# Shaping a helical minibinder for YbgF

Our target comes from YbgF, a protein of the bacterial Tol-Pal system: MTGDANTDYNAAIALVKDASRQDDAMVAFQNFVKKYPDSTYQPNANYWLGQLNYNKGKKDDAAFYFASVGEELPEIAKSA

Our starting design is a minibinder of 72 residues: MSSEEVLDELLGSPAFFQVMELLAIVKGGSPENKEYVRQMIPEAKEWLEEEESPAVKRVIEIFLRKGEKFVN

The two are predicted to dock like this:
């Protein structure tokens, strides 16, 4: 196990910037969230998981990850 | 508007994605990000003025509230 959350986060960021590596980026952020539960990057990883799911057309999954970042988001969605 | 229509409205706005990234930064709480968030507050105020979607406006307003608290 690498002991450096910053290094692992930056590696995942490099993957997400590569359009051909989007599936690898998803796995990297999923692993990051499990590996570093106390990291201040947890909300950032959830944001990127939301973005990656959106890019794959998975809007419900994207909304789930974005809701974990912005806890008021479900209330906004109900306000129709 | 149904919840699905509101979600589509949010996901159709570039401002939504930028604000969500900023909210993630604020929630993470790292002091090293205070200057970046401080610089983005005036930008988000401009996004709020230009935004037509009430749902997107509310997300921007949430960031402004939490962000101003975070940087002060």
């Amino acid at each position: 196990m690498t002991g450096d959350a910053n290094t692992d986060y930056n590696a995942a960021i490099a993957l997400v910037k590569d359009a051909s590596r989007q599936d690898d980026a998803m796995v990297a952020f999923q692993n990051f969230v499990k590996k570093y539960p106390d990291s201040t990057y947890q909300p950032n990883a959830n944001y990127w998981l939301g973005q990656l799911n959106y890019n794959k057309g998975k809007k419900d999954d994207a909304a789930f990850y974005f809701a974990s970042v912005g806890e008021e988001l479900p209330e906004i969605a109900k306000s129709a | 508007m149904s919840s699905e229509e509101v979600l589509d409205e949010l996901l159709g706005s570039p401002a939504f994605f930028q604000v969500m990234e900023l909210l993630a930064i604020v929630k993470g709480g790292s002091p090293e990000n205070k200057e970046y968030v401080r610089q983005m507050i005036p930008e988000a105020k401009e996004w709020l003025e230009e935004e037509e979607s009430p749902a997107v406006k509310r997300v921007i307003e949430i960031f402004l509230r939490k962000g101003e608290k975070f940087v002060n």

Let's walk across the site, which is mostly helical. At one end, the target offers Thr40, Pro43 and Asn44. In the middle lies a largely hydrophobic surface formed by Tyr47, Tyr54, Phe66, Val69 and Leu73, with Ile76 further along and the charged Lys59 and Glu72 at its margins.

The binder meets this site with three helices. Helix 1 brings Leu7 and Leu11, and its Asp8 forms a salt bridge with target Lys59. Helix 2 lays Phe16, Phe17 and Met20 across the middle, while helix 4 reaches target Glu72 and Ile76.

Every structure and every effect on binding here is computed, not measured. We compare each variant with the parent sequence, meaning the best design up to that point.

## The margins of helices 1 and 2

We begin with alanine in place of the binder's Ser3, arginine in place of Glu21 and proline in place of Ile25. The result is a large predicted loss. In the parent sequence, Glu21 rests against target Tyr47, while Ser3 only grazes target Ala77 and Lys78, and Ile25 grazes Asn44. The variant cannot be placed reliably on the target, so we have no new contacts to read. Proline is a reasonable suspect, since it lacks the backbone hydrogen that helix 2 needs for its regular bonding, but we cannot separate the three substitutions.

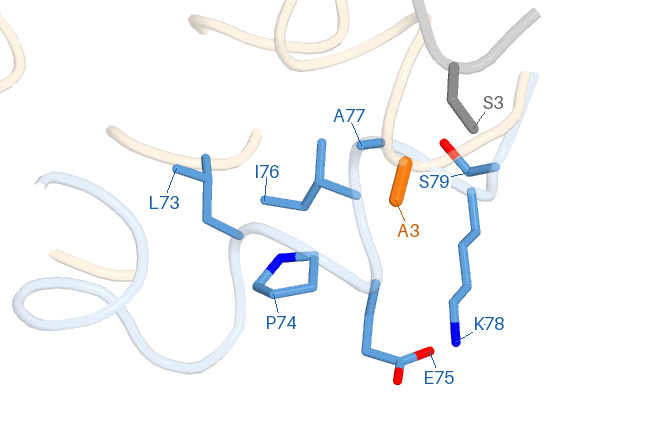
Alanine (orange) in place of Ser3 (gray), with the variant overlaid on the parent's pose beside target residues Leu73 to Ser79 (blue). Here and below, any dashes link polar atoms that lie close in one sampled model; the discussion ignores those that don't recur across predictions.

Next come tyrosine in place of Met1, tryptophan in place of Leu23 and leucine in place of Ala24. This binder is predicted to bind far more weakly. Originally, Met1 brushes target Ala80, Leu23 brushes Val69, and Ala24 sits against Pro43 and Asn44. After the substitutions, no dependable arrangement emerges. Two larger side chains on helix 2 may hold it away from the target, although none of the changes is tested alone.

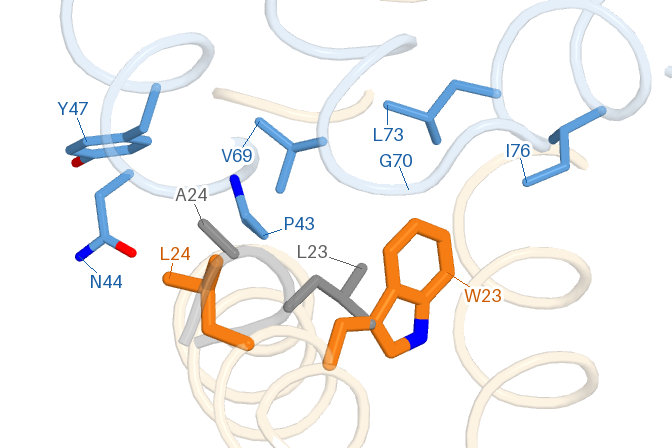
Leucine in place of Ala24 and tryptophan in place of Leu23, near target Pro43, Asn44, Tyr47 and Val69.

Now take a single substitution in helix 1, arginine in place of Leu10. It is far inferior by the score. The leucine makes only glancing contact with target Leu73, yet with arginine the binder's placement becomes uncertain. That contact hardly explains the loss. Perhaps a charge is unwelcome beside this hydrophobic surface, or perhaps the leucine supports the binder's own fold.

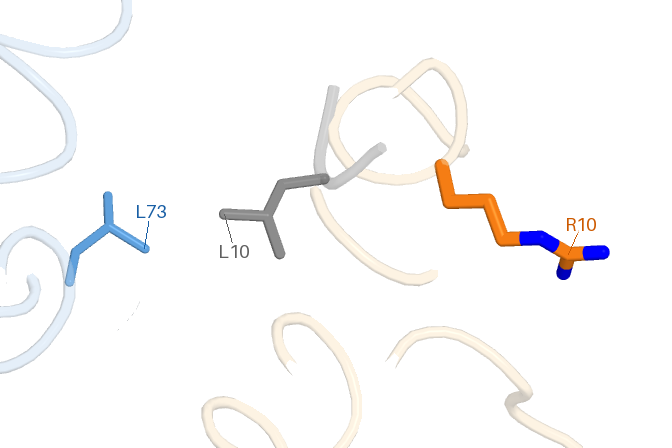
Arginine in place of Leu10, superimposed on the parent's pose near target Leu73.

## The amino terminus and helices 1 and 4

With glutamine in place of Met1, the binder is predicted to bind better. The methionine, in the loop at the start of the chain, only skims target Ala80, and the glutamine has no lasting contact with the target. A polar residue generally suits an exposed chain end, but the contacts do not explain the gain. We carry Gln1 forward in the parent sequence.

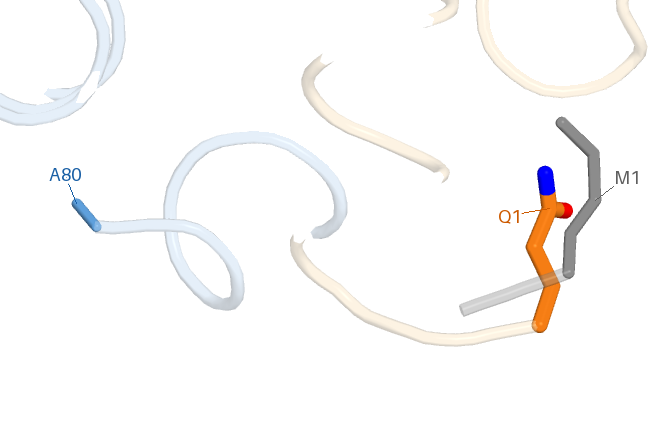
Glutamine in place of Met1, shown with target Ala80.

Phenylalanine in place of Leu7, in helix 1, brings a predicted loss. In the current parent, the leucine lies against target Ala63 and Ser79. The ring keeps Ala63 and exchanges Ser79 for Leu73. Binder Val6 and Phe16 pick up packing too, but binder Glu4 comes close to target Asp60. Repulsion between those two acids may outweigh the added packing, and Leu7 stays.

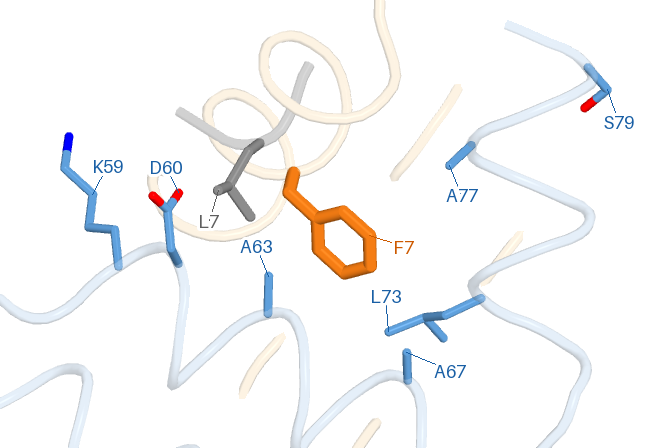
Phenylalanine in place of Leu7, among target residues including Asp60, Ala63, Leu73 and Ser79.

Consider arginine in place of Leu7, together with proline in place of Arg58 and valine in place of Arg65, both in helix 4. This variant is predicted to bind worse. In the parent, Arg58 forms a salt bridge with target Glu75, and Arg65 has no stable partner. Now the binder sits differently: Pro58 lies on target Gln51 and Tyr54, Val65 grazes Lys59, and residue 7 leaves Ala63 and Ser79 to brush Asn44. A new charge in helix 1 or a proline in helix 4 could each disfavor the earlier arrangement.

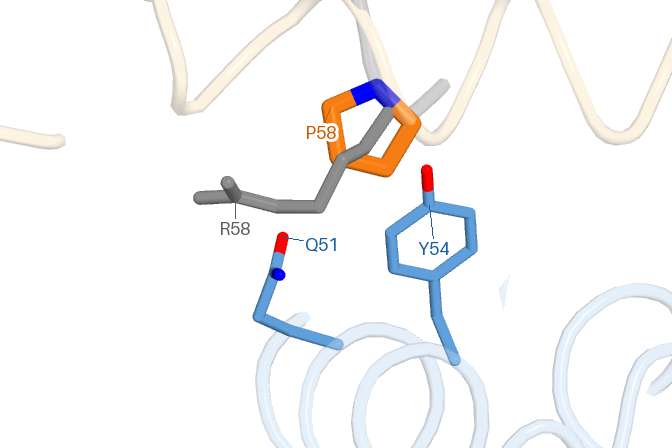
Proline in place of Arg58 near target Gln51 and Tyr54, with the parent binder overlaid on the new pose.

## Along helix 2 toward target Thr40 and Asn44

Our next binder has leucine in place of Glu21, asparagine in place of Gly28 and leucine in place of Ala55. It is predicted to bind much more tightly. Leu21 rests on target Tyr47 as the glutamate does, but offers the ring a wholly nonpolar partner. Where Gly28 scarcely reaches target Thr40 and Pro43, Asn28 nestles against Thr40 and Asn44, hydrogen bonding to the Thr40 backbone and to Asn44. In helix 4, Leu55 trades alanine's faint touch on target Glu75 for packing against Ile76.

Elsewhere, binder Phe16 gains contact with target Leu73, Arg58 meets Ile76, and the backbone of Phe17 hydrogen bonds to Tyr47. Better hydrophobic matching and a polar anchor plausibly work together, though no single substitution can claim the gain. All three join the parent sequence.

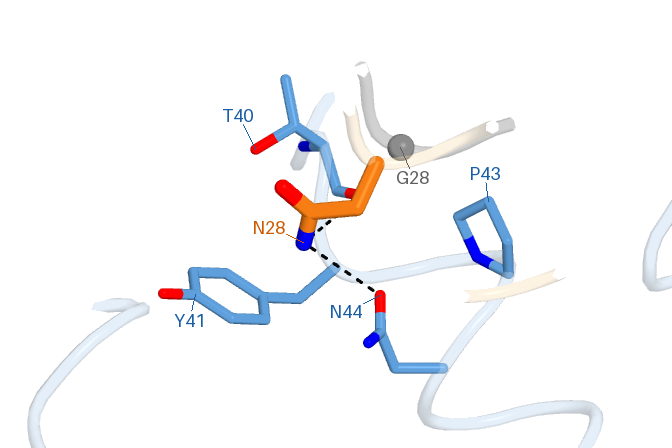
Asparagine in place of Gly28, beside target Thr40, Tyr41, Pro43 and Asn44.

Now put glutamate in place of Leu21, glycine in place of Asn28 and serine in place of the binder's last residue, Asn72. We get a large predicted loss. Glu21 still meets target Tyr47, but Gly28 gives up the hydrogen bonds to Thr40 and Asn44, and binder Lys66 loses its packing against target Glu72. A few contacts appear elsewhere without making up the difference. Binder residue 72 has no persistent target contact in either form, so the likely lesson is that Leu21, Asn28 or both matter, even with Leu55 present.

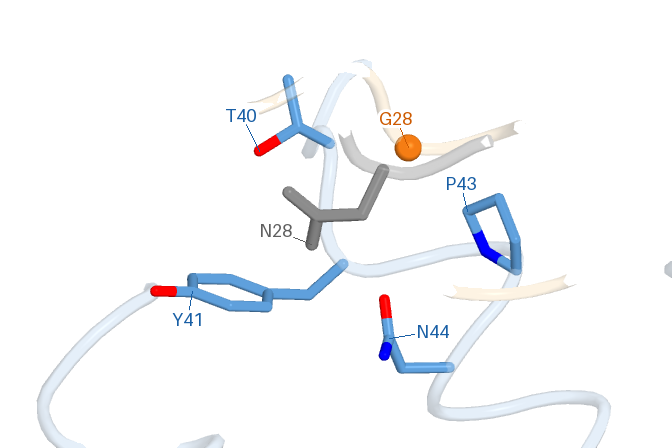
Glycine in place of Asn28, with target Thr40, Tyr41, Pro43 and Asn44.

## The aromatic center and the edge at target Glu72

The next variant combines leucine in place of Phe16, arginine in place of Lys27 and lysine in place of Ile62, and it is predicted to bind far worse. In the parent, Phe16 lies against target Phe66 and Leu73. Lys27 contacts target Pro43 and Gly70 and pairs with Glu72, while Ile62 covers Glu72 and Ile76. The variant has no trustworthy bound structure. Positive charges might seem suited to this acidic edge, but two hydrophobic side chains are altered as well, and this comparison cannot apportion the loss.

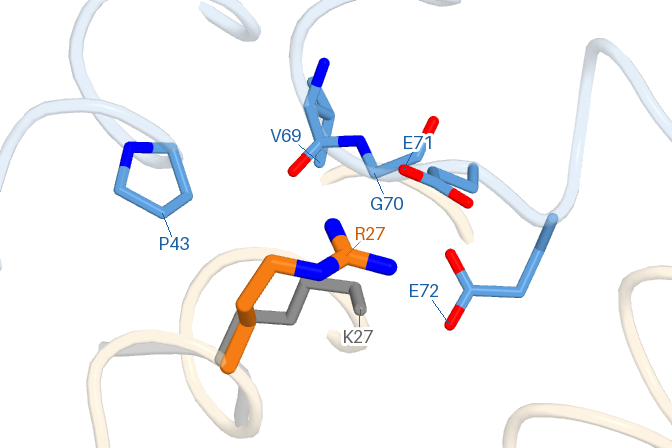
Arginine in place of Lys27, overlaid on the parent's pose near target Pro43, Gly70, Glu71 and Glu72.

On its own, lysine in place of Phe17 is far inferior by the score. This helix 2 phenylalanine spans target Gln51, Tyr54 and Phe66, with its backbone bonded to Tyr47. Lysine retains only Gln51. The effect spreads, as binder Leu11, Phe16 and Val59 lose their packing against target Lys59, Leu73 and Ile76, respectively. A flexible, charged chain appears to be a poor substitute for a broad ring among aromatic neighbors.

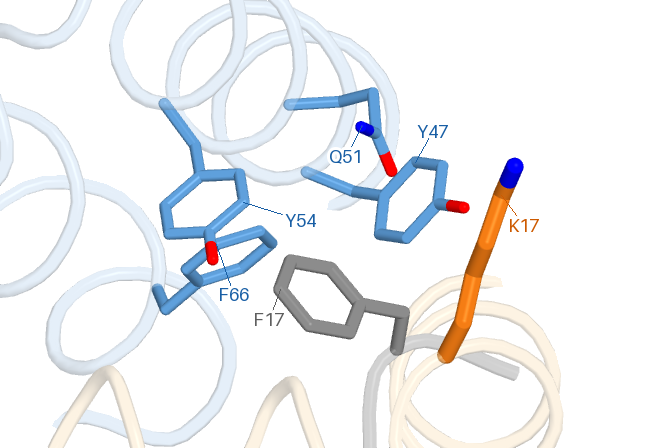
Lysine in place of Phe17, facing target Tyr47, Gln51, Tyr54 and Phe66.

What about alanine in place of Leu11, phenylalanine in place of Leu21 and glutamate in place of Ile62? Predicted binding is essentially unchanged, and the parent sequence stays. Ala11 keeps target Tyr54 but lets go of Lys59 and Phe66, while Phe21 adds target Trp48 to Tyr47. Glu62 leaves target Ile76 and hydrogen bonds to the backbone of Glu71 and Glu72, at the price of approaching Glu71's negative charge. Gains and losses may cancel here, so we cannot call any one substitution neutral.

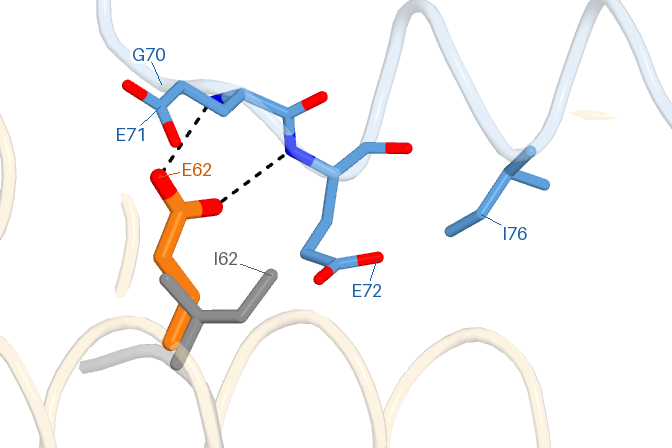
Glutamate in place of Ile62, alongside target Gly70, Glu71, Glu72 and Ile76.

With methionine in place of Phe17, the binder is predicted to bind more weakly. Methionine holds on to target Tyr54 and Phe66, but the Gln51 contact and the backbone bond to Tyr47 disappear. Binder Phe16 also loses target Leu73, and Val59 and Ile62 lose Ile76, although new salt bridges form with target Lys59 and Glu72. The loss is smaller than with lysine, which suggests that hydrophobicity does part of the job and the ring's shape adds to it.

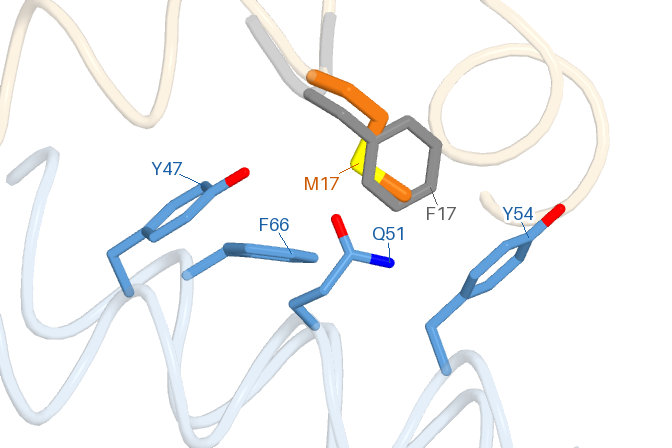
Methionine in place of Phe17, among target Tyr47, Gln51, Tyr54 and Phe66.

Serine in place of Gln1, methionine in place of Leu7 and tyrosine in place of Ile62 together give a predicted loss. Ser1 drops a faint contact with target Ala80, and Met7 keeps target Ala63 but not Lys59. Tyr62 preserves the packing against target Glu72 and Ile76 and adds a hydrogen bond to Glu72. Meanwhile, binder Phe17 loses its backbone bond to Tyr47, and Asn28 and Lys66 lose some packing. An extra hydrogen bond apparently does not offset the loosening elsewhere.

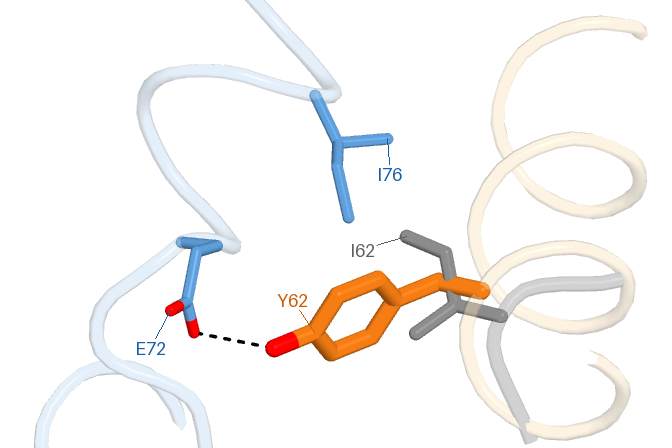
Tyrosine in place of Ile62, next to target Glu72 and Ile76.

## The contact face of helix 2

Tryptophan in place of the binder's Ala24 is predicted to bind much worse. The alanine's methyl group sits directly against target Pro43, and with tryptophan no reliable complex is found. The earlier variant containing leucine here fares similarly, and this time the position is isolated. The simplest inference is that there is little room for a larger side chain.

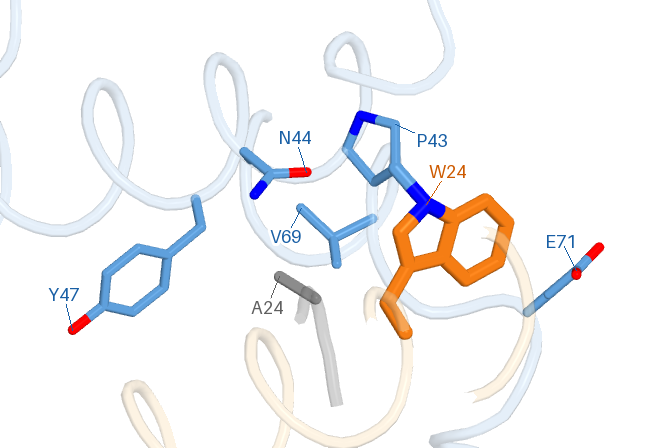
Tryptophan in place of Ala24, near target Pro43, Asn44, Tyr47, Val69 and Glu71.

Leucine in place of Phe16, now by itself, produces a large predicted loss. The parent's ring bridges target Phe66 and Leu73, whereas the leucine variant has no well-defined placement. Hydrophobicity alone seems insufficient, perhaps because leucine lacks the ring's reach and flat face. This substitution could therefore account for the earlier loss alongside Arg27 and Lys62, though it does not clear those two.

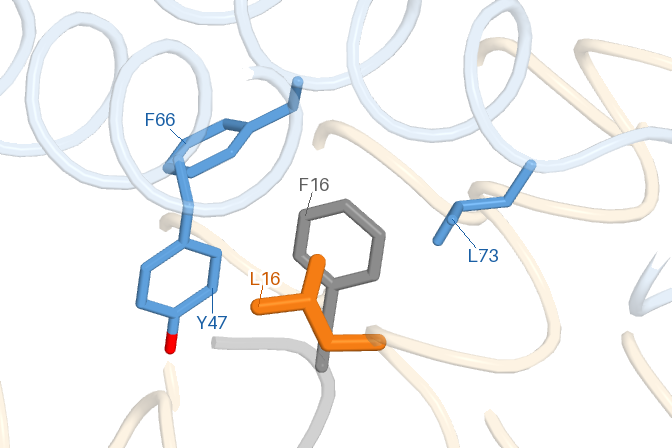
Leucine in place of Phe16, with target Tyr47, Phe66 and Leu73.

With tyrosine in place of Asn28, the binder is far inferior by the score. Asparagine's compact amide hydrogen bonds to target Asn44 and the backbone of Thr40, while the tyrosine variant cannot be positioned with any certainty. Tyrosine can form hydrogen bonds too, but its hydroxyl sits at the end of a bulky ring, probably too far out to serve the same partners.

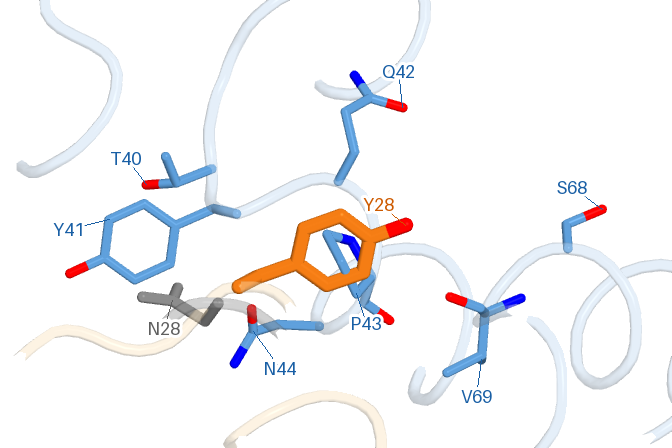
Tyrosine in place of Asn28, superimposed on the parent's pose near target Thr40 to Asn44, Ser68 and Val69.

## The whole interface

The best design carries Gln1, Leu21, Asn28 and Leu55, and it is predicted to bind far better than the starting design, with a confidently modelled interface.

Here is its sequence: QSSEEVLDELLGSPAFFQVMLLLAIVKNGSPENKEYVRQMIPEAKEWLEEEESPLVKRVIEIFLRKGEKFVN

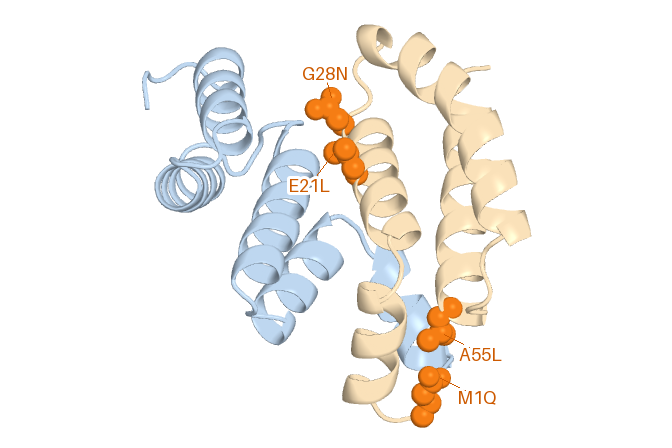
The final complex, with the target in pale blue, the binder in pale orange and the side chains that differ from the start as orange spheres.

So what does YbgF want from a binder? The predictions favor an interface built around helix 2, with phenylalanines at binder positions 16 and 17 meeting target Tyr54, Phe66 and Leu73, and Met20 packed alongside. They favor a small residue at position 24, opposite target Pro43. They also favor, as a group, leucine at 21 against target Tyr47, asparagine at 28 bonding to Thr40 and Asn44, and leucine at 55 against Ile76.

Around that center, the favored binder keeps Leu7 and Leu10 in helix 1 and complements the target's charges, with Asp8 facing target Lys59, and Lys27 and Lys66 facing target Glu72. The predictions argue against positive charges at binder positions 10 and 17, bulky rings at 7, 24 and 28, and giving up either central phenylalanine. More tentatively, since they appear only alongside other substitutions, prolines within the contacting helices are also best avoided.